User: The target is Plasmodium prefoldin subunit 4: MANIRDAKYDLGLDMTVDDQKKIGKFTNLHYKQSLYEQKIKMLKESISNIDSSIDEASLVFDPNDVMLGIGDCFFSVDTEYVEESLEQARNEEIKNLSKLELEYKNLVSEKKKLKTELYAKFGNRIDLN
The starting antibody Fv, numbered sequentially along each chain, is: VH: EVQLVESGGGLVQPGGSLRLSCAASGFTLSRYSMTWVRQAPGKGLEWVSVISSSGSTYYADSVKGRFTISRHNSKNTLFLQMNSLRAEDTAVYYCARVDRRRRKYVWGQGTTVTVSS VL: DIQMTQSPSSLSASVGDRVTITCRASQSVAPSVNWYQQKPGKAPKLLIFAYFKRYTGAPSRFSGSGSGTDFTLTISSLQPEDFATYYCQQEDDDGVWTFGQGTKLEIK

Predicted complex (target, then binder):
């Protein structure tokens, strides 16, 4: 979290309109960064849950398990459809994760540029952590 | 236990032929996509060919028209027929089982092919 | 055709170092990007699949990341058994594989 209140108090005499816009943009990006981190974490958990569901479905029809379930022909068709559907959902979630991570990378890069510019002008008179 | 064992490698003259075998145990080979990968001495990994569970086959451009991937279901064995062999085909050849859905990949230990006069 | 450009081709590091290996794909392929470790005379071992997910049994010091077409394998604290050659790899919908050129990781 950026400590803009303390920085604003300390820097009132030197701050331009452009500096205020940069601080506002930094604060907005800092907030969005935490939202992206939360979304990324939850998406990774969703993918892990789908992986677990595929593992559970495969126990009903695993070629390496001689204790395969009753009604093999019928179960095999239903199990394969379920596993294929879960795999498609997993791949879609992974695509969404990769897109989200690209957006996150771009956001962090822009935030770093603003942080560098503001520290270059104001030094230790601001806290952008 | 799931296992893949390659065989059929050896020394062969340029222009000659070899047939590699990959014997599968612990699973039914025809239910999975099966892949050949090779590695020339001191070089990186190069994908060679795949046969899908449905029987569709694909080949690297470097071997297309000269190599044929196949399987014999009753023998539970994967094959790579290599014709018109060249010096650059010299490599260790690996077979691999691919189960992307369950994320289970199994590799053999490789068989060496040397193409030399 | 998908191209996988891996860098560096070789890397020297000490035990305990943080190591980063990169791979760039010619197009977006994140669900199908994998990382392998290979020791001399042995078959490759899968470390990371789907660009970020550790394979069963891969040590927790190995991690994968990616954004767009750029993918990274990271070893957080290098161990003696980690000196090997590493490959990025992509598998398309037909089961066709493309490997990166490999990165040989050597002890300093």
């Amino acid at each position: 979290m950026a400590n803009i209140r303390d920085a604003k108090y300390d820097l009132g005499l030197d701050m331009t309109v452009d500096d205020q816009k940069k601080i506002g943009k930094f604060t907005n990006l800092h907030y969005k960064q935490s939202l992206y981190e939360q979304k990324i974490k939850m998406l990774k958990e969703s993918i892990s849950n789908i992986d677990s569901s595929i593992d559970e479905a495969s126990l009903v029809f695993d070629p390496n398990d001689v204790m395969l379930g009753i009604g093999d022909c019928f179960f095999s068709v239903d199990t394969e459809y379920v596993e294929e559907s879960l795999e498609q959902a997993r791949n879609e979630e992974i695509k969404n994760l990769s897109k989200l991570e690209l957006e996150y990378k771009n956001l962090v890069s822009e935030k770093k540029k603003l942080k560098t510019e503001l520290y270059a002008k104001f030094g230790n008179r601001i806290d952008l952590n | 236990e799931v296992q893949l064992v390659e065989s059929g490698g050896g020394l062969v003259q340029p222009g000659g032929s070899l047939r590699l075998s990959c014997a599968a145990s612990g699973f039914t080979l025809s239910r999975y996509s099966m892949t050949w990968v090779r590695q020339a001495p001191g070089k990186g990994l190069e994908w060679v060919s795949v046969i899908s569970s449905s029987g569709s086959t694909y080949y690297a451009d470097s071997v297309k028209g000269r190599f044929t991937i196949s399987r014999h279901n009753s023998k539970n064995t994967l094959f790579l027929q290599m014709n018109s062999l060249r010096a650059e085909d010299t490599a260790v050849y690996y077979c691999a089982r691919v189960d992307r859905r369950r994320r289970k990949y199994v590799w053999g230990q490789g068989t060496t092919v040397t193409v030399s006069s | 055709d998908i191209q996988m450009t891996q860098s560096p081709s070789s890397l020297s590091a000490s035990v305990g170092d943080r190591v980063t290996i990169t791979c760039r794909a010619s197009q977006s392929v994140a669900p199908s990007v994998n990382w392998y470790q290979q020791k001399p005379g042995k078959a490759p071992k899968l470390l990371i699949f789907a660009y970020f997910k550790r394979y069963t049994g891969a040590p927790s010091r190995f991690s994968g990341s990616g954004s767009g077409t750029d993918f990274t394998l990271t070893i957080s604290s290098l161990q003696p058994e980690d000196f090997a050659t590493y490959y990025c790899q992509q598998e398309d919908d037909d089961g066709v594989w493309t490997f990166g050129q490999g990165t040989k990781l050597e002890i300093k």

Model: Every structure and binding effect here is computed, not measured.

User: The first variant changes heavy R to Y at position 103, and light S to M at 28, V to D at 29 and F to Y at 52. Heavy R103 pairs with target D51 but lies against positive R90. Light F52 touches target K44, I47 and L97, while the other two lack steady contacts. Do these mutations leave binding intact?

Model: Yes, and predicted binding improves, making this the incumbent. Heavy Y103 packs against and hydrogen-bonds to target R90, possibly relieving repulsion. Light Y52 keeps target K44 and L97, while light M28 and D29 graze target L102 and K95. Heavy R101 also gains target E80, and heavy R102 gains target I54. No single mutation can take the credit yet.

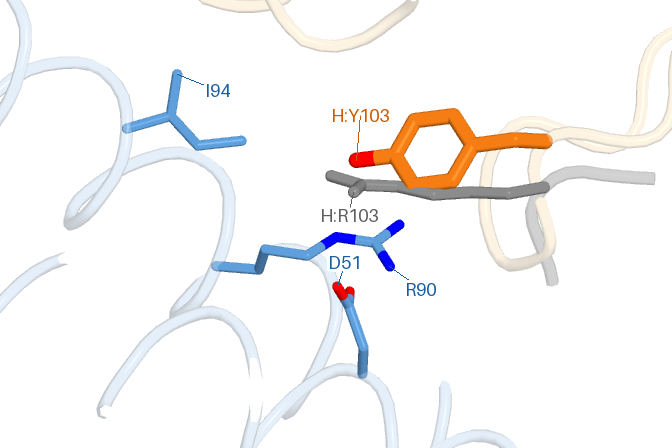
Heavy R to Y at position 103, old side chain gray and new orange, with target D51, R90 and I94 in blue. These views use one predicted model apiece and draw its polar contacts as dashes; the text counts only contacts that most of the models share.

User: Next come heavy R to Y at position 100 and Y to W at 103, with light Y to M at 51 and Y to I at 52. The heavy pair contacts target E87 and R90; the light pair covers target K44, I94, L97, S98 and E101. Help, hindrance or neither?

Model: A large predicted hindrance. No reliable pose emerges, so contacts cannot show which mutation is responsible.

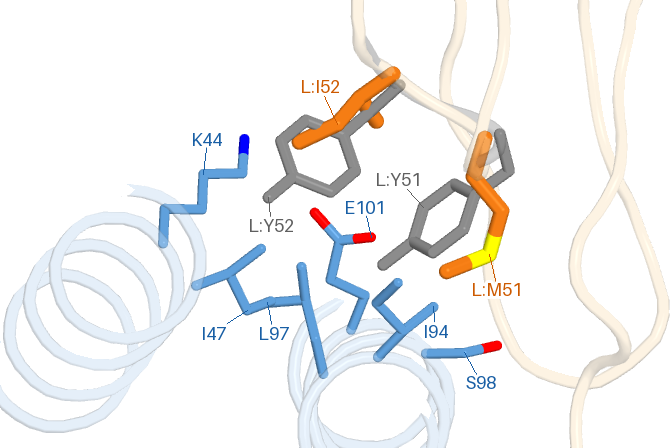
Light Y to M at position 51 and Y to I at 52, overlaid on the earlier pose near target K44, L97 and E101.

User: Take heavy R to G at position 100, R to Y at 102 and Y to F at 103, plus light P to E at 31. The heavy residues contact target I54, E83, E87 and R90; the proline touches target K95. Any binding benefit?

Model: None. It's a major predicted liability, with no dependable pose. Removing two arginines beside target glutamates may contribute.

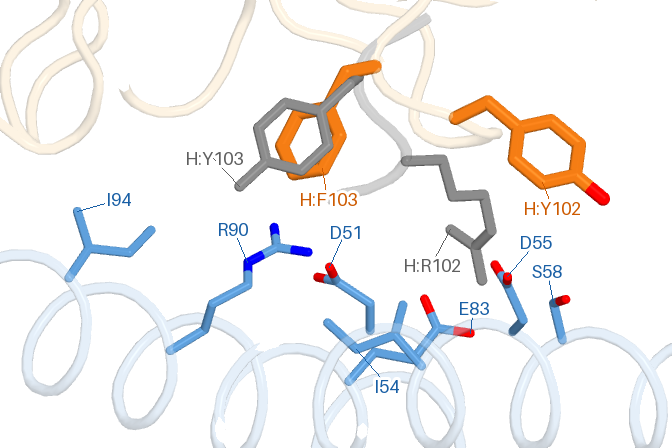
Heavy R to Y at position 102 and Y to F at 103, overlaid on the earlier pose near target I54, E83 and R90.

User: Light Y51 lies against target I94, L97, S98 and E101, hydrogen-bonding to the last. Does Y to G at position 51 leave binding intact?

Model: No, it severely impairs predicted binding, and the antibody's placement becomes uncertain. Glycine has no side chain, so a central anchor is probably lost.

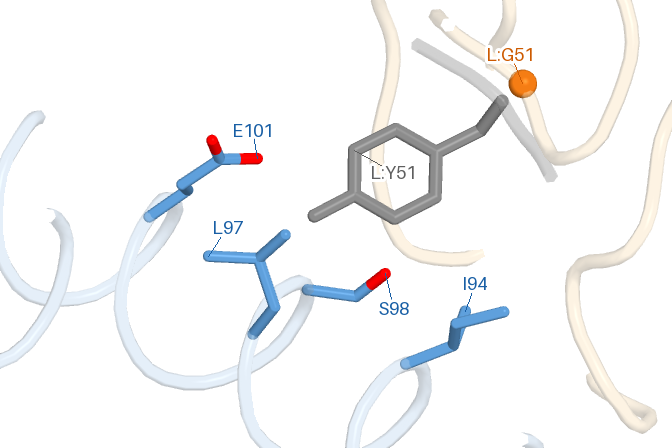
Light Y to G at position 51, with target I94, L97, S98 and E101.

User: Consider heavy R to K at position 101, with light P to L at 31, Y to F at 51 and K to P at 53. The arginine bridges to target E80, E83 and E87; the light residues contact target K95, the I94 patch and D51, respectively. Your verdict?

Model: A serious hindrance, as modelled. Several salt bridges are at stake, but without a trustworthy pose the cause stays open.

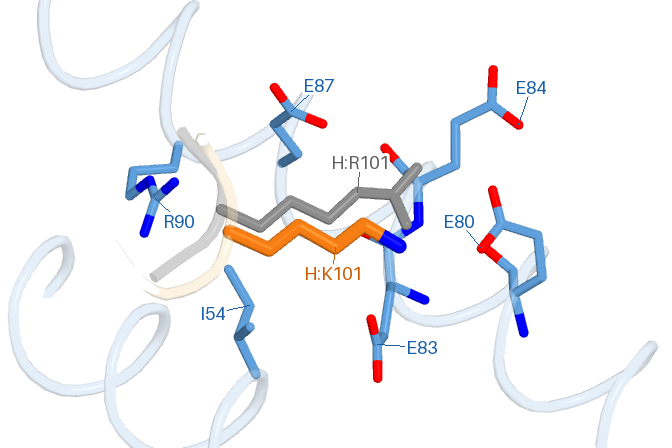
Heavy R to K at position 101, overlaid on the earlier pose near target E80, E83 and E87.

User: Heavy Y103 contacts target R90. Any benefit from reverting Y to R at position 103?

Model: None. It's a predicted liability. The salt bridge to target D51 returns, but so does the like-charge encounter with R90, and heavy R102 loses target I54. Tyrosine probably suits this spot because it packs without repulsion.

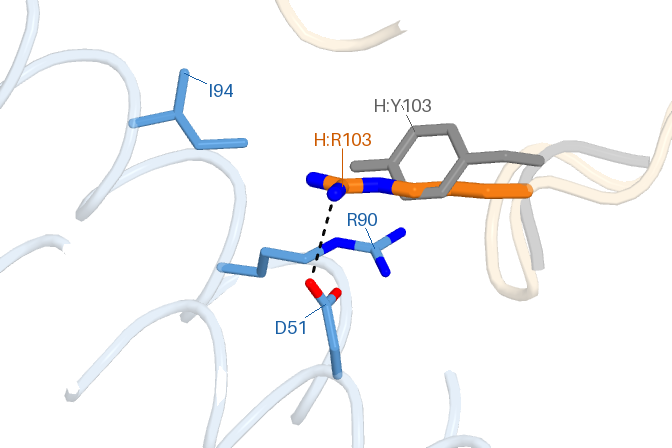
Heavy Y to R at position 103, with target D51, R90 and I94.

User: Now heavy R to L at position 102, with light D to T at 29, Y to P at 51 and Y to W at 52. The arginine contacts target I54 and E83, the aspartate grazes target K95, and both tyrosines meet target L97. Does binding survive?

Model: It is predicted to suffer badly, and no convincing pose explains why. Losing light Y51 is one suspect, given the glycine result.

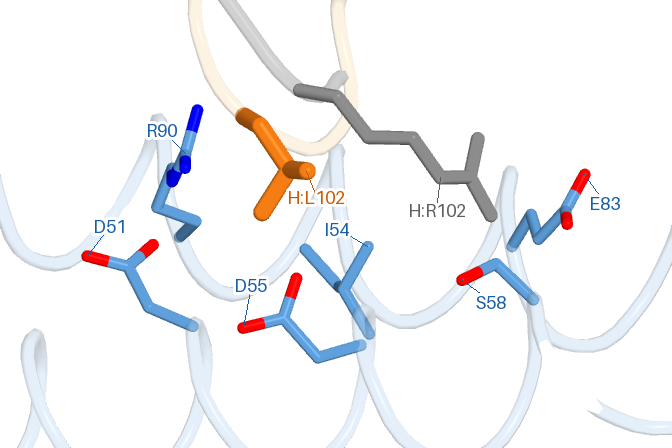
Heavy R to L at position 102, with target I54, S58 and E83.

User: Light Y52 rests on target K44 and L97. Is Y to V at position 52 a help, a hindrance or neither?

Model: A large computed hindrance, leaving the pose unresolved. Valine is probably too short to cover the surface that tyrosine and phenylalanine reach.

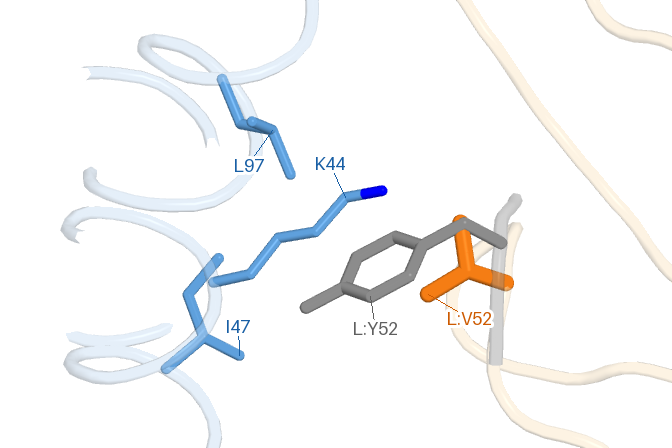
Light Y to V at position 52, overlaid on the earlier pose near target K44, I47 and L97.

User: Light S32 makes no lasting target contact. Any benefit from S to L at position 32?

Model: Yes, a predicted benefit, and this becomes the incumbent. Leucine packs against target I94, light P31 gains target S98, and light D29 forms a salt bridge with target K99. The added hydrophobic contact plausibly settles the whole loop against the helix.

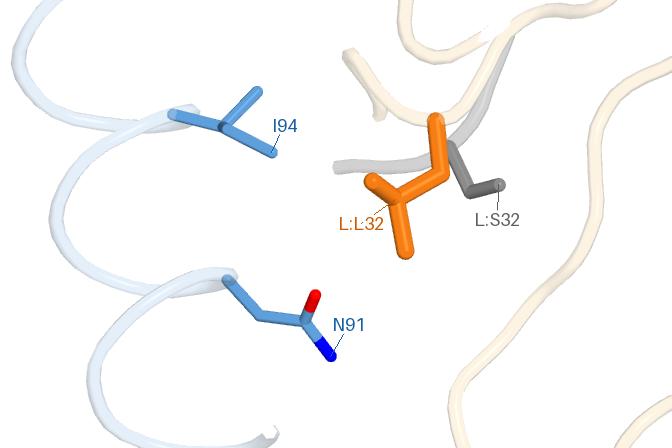
Light S to L at position 32, with target N91 and I94.

User: The light chain now takes D to S at position 29, Y to F at 51, D to N at 93 and V to I at 96. In order, the old residues pair with target K99, hydrogen-bond to target S98 and E101, brush target K95, and touch nothing steadily. Is binding intact?

Model: No, predicted binding is impaired. Light F51 keeps most of the packing but lacks the hydroxyl for hydrogen bonds, and light S29 loses the salt bridge. Either loss could matter. Light N93 and I96 make no steady contact.

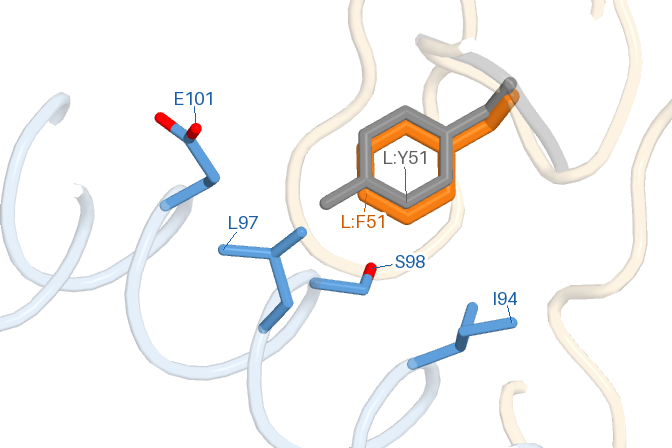
Light Y to F at position 51, with target I94, L97, S98 and E101.

User: What is your verdict on light D to V at position 29 alone, replacing the partner of target K99?

Model: A predicted hindrance. Valine finds no steady partner, while light P31 loses target S98 and light L32 loses target I94. The salt bridge seems to help hold this loop in place.

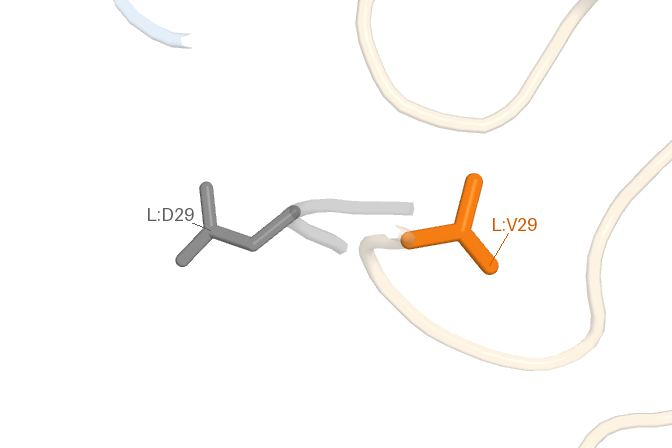
Light D to V at position 29, with the old binder overlaid on the new pose and no target residue close enough to draw.

User: Take heavy R to F at position 31 and R to N at both 101 and 102, plus light D to Q at 29. Heavy R31 has no regular contact; the others form salt bridges with target E80, E83, E87 and K99. Any benefit?

Model: None. It's a severe modelled liability without a credible pose. Neutralizing so many paired charges is a likely cause, though their effects cannot be separated.

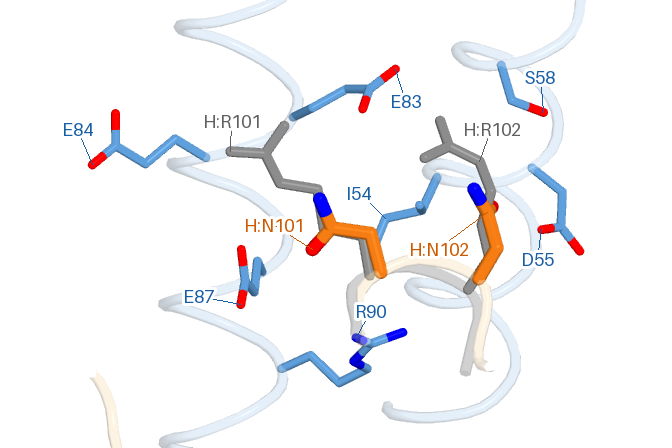
Heavy R to N at positions 101 and 102, overlaid on the earlier pose near target I54, E83 and E87.

User: Heavy Y103 leans on target R90. Does Y to D at position 103 leave binding intact?

Model: No, computed binding weakens, although aspartate forms a salt bridge with target R90. Heavy R101 loses its packing on target E84, and light G68 loses a backbone hydrogen bond to target S98. A neutral ring apparently fits better here than either charge.

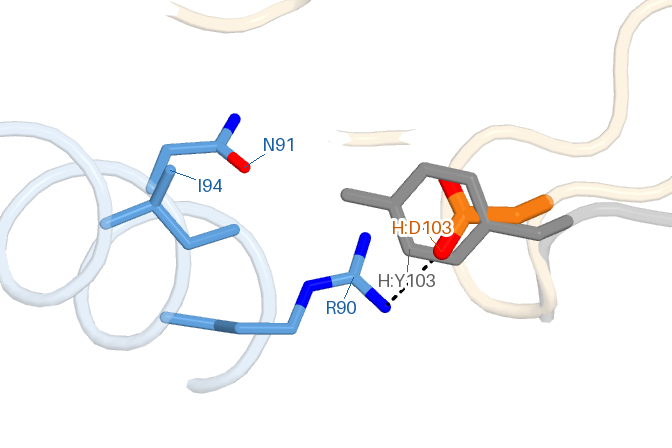
Heavy Y to D at position 103, with target R90, N91 and I94.

User: Light P31 nestles against target I94, K95 and S98. Does P to K at position 31 help, hinder or neither?

Model: It is predicted to hinder greatly. Lysine only skims target N91, and light D29 loses target K99. Proline may shape the loop, while lysine brings positive charge toward the target's own lysines.

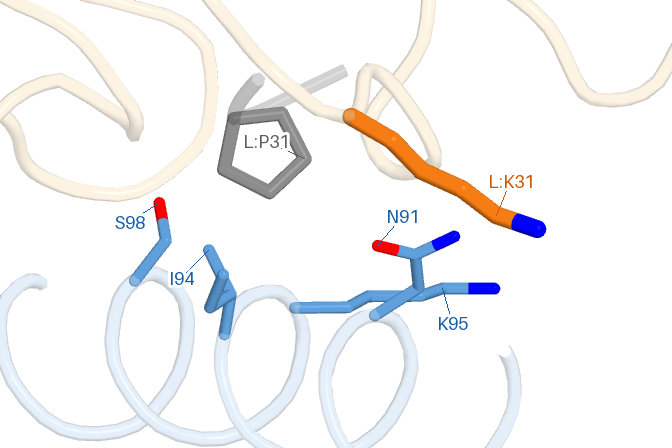
Light P to K at position 31, with target N91, I94, K95 and S98.

User: Light Y51 covers target I94 and L97 and hydrogen-bonds to E101 and the S98 backbone. Any benefit from Y to H at position 51?

Model: None. It's a large predicted liability. Histidine keeps a hydrogen bond to target E101 but loses the packing, and light D29 and P31 lose contacts too. The larger, more hydrophobic ring appears to matter.

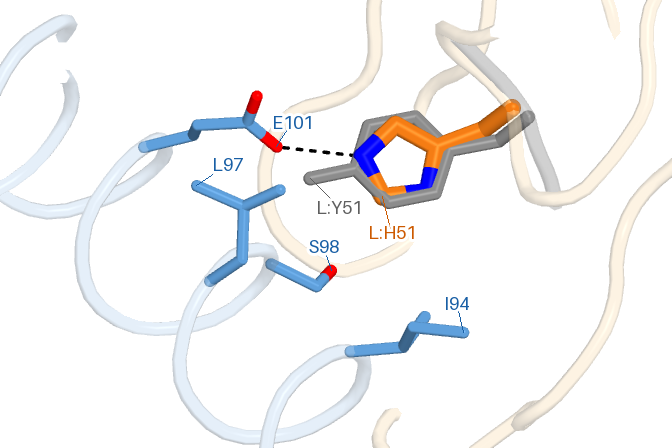
Light Y to H at position 51, with target I94, L97, S98 and E101.

User: Which design is best overall?

Model: The incumbent, carrying heavy Y103 and light M28, D29, L32 and Y52: VH: EVQLVESGGGLVQPGGSLRLSCAASGFTLSRYSMTWVRQAPGKGLEWVSVISSSGSTYYADSVKGRFTISRHNSKNTLFLQMNSLRAEDTAVYYCARVDRRRYKYVWGQGTTVTVSS VL: DIQMTQSPSSLSASVGDRVTITCRASQMDAPLVNWYQQKPGKAPKLLIFAYYKRYTGAPSRFSGSGSGTDFTLTISSLQPEDFATYYCQQEDDDGVWTFGQGTKLEIK
Its predicted binding is far better than the starting design's, with moderate confidence in the interface.

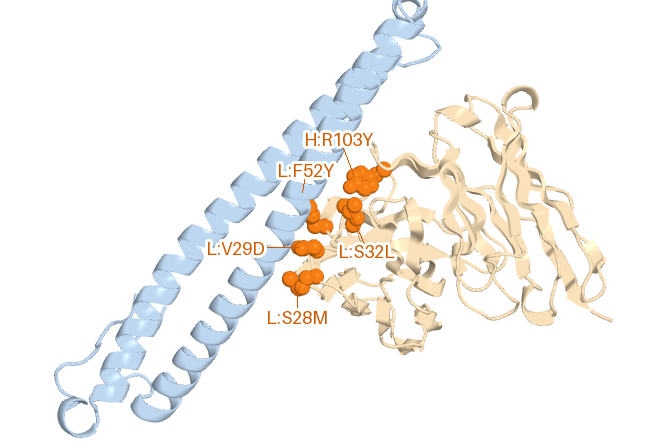
The final complex, with the target pale blue, the binder pale orange and side chains changed from the start as orange spheres.

User: What does this target want from a binder?

Model: The predictions favor close packing around target I94 and L97: tyrosine at light 51, an aromatic ring at light 52, proline at light 31 and leucine at light 32. They also favor aspartate at light 29 facing target K99, and neutral tyrosine at heavy 103 against target R90. Arginines at heavy 100 to 102 complement target E80, E83 and E87, though none is tested alone.

Avoid shrinking the light-chain tyrosines, putting lysine at light 31, removing the charge at light 29, or placing either charge at heavy 103. In these models, a new salt bridge need not make up for a lost ring.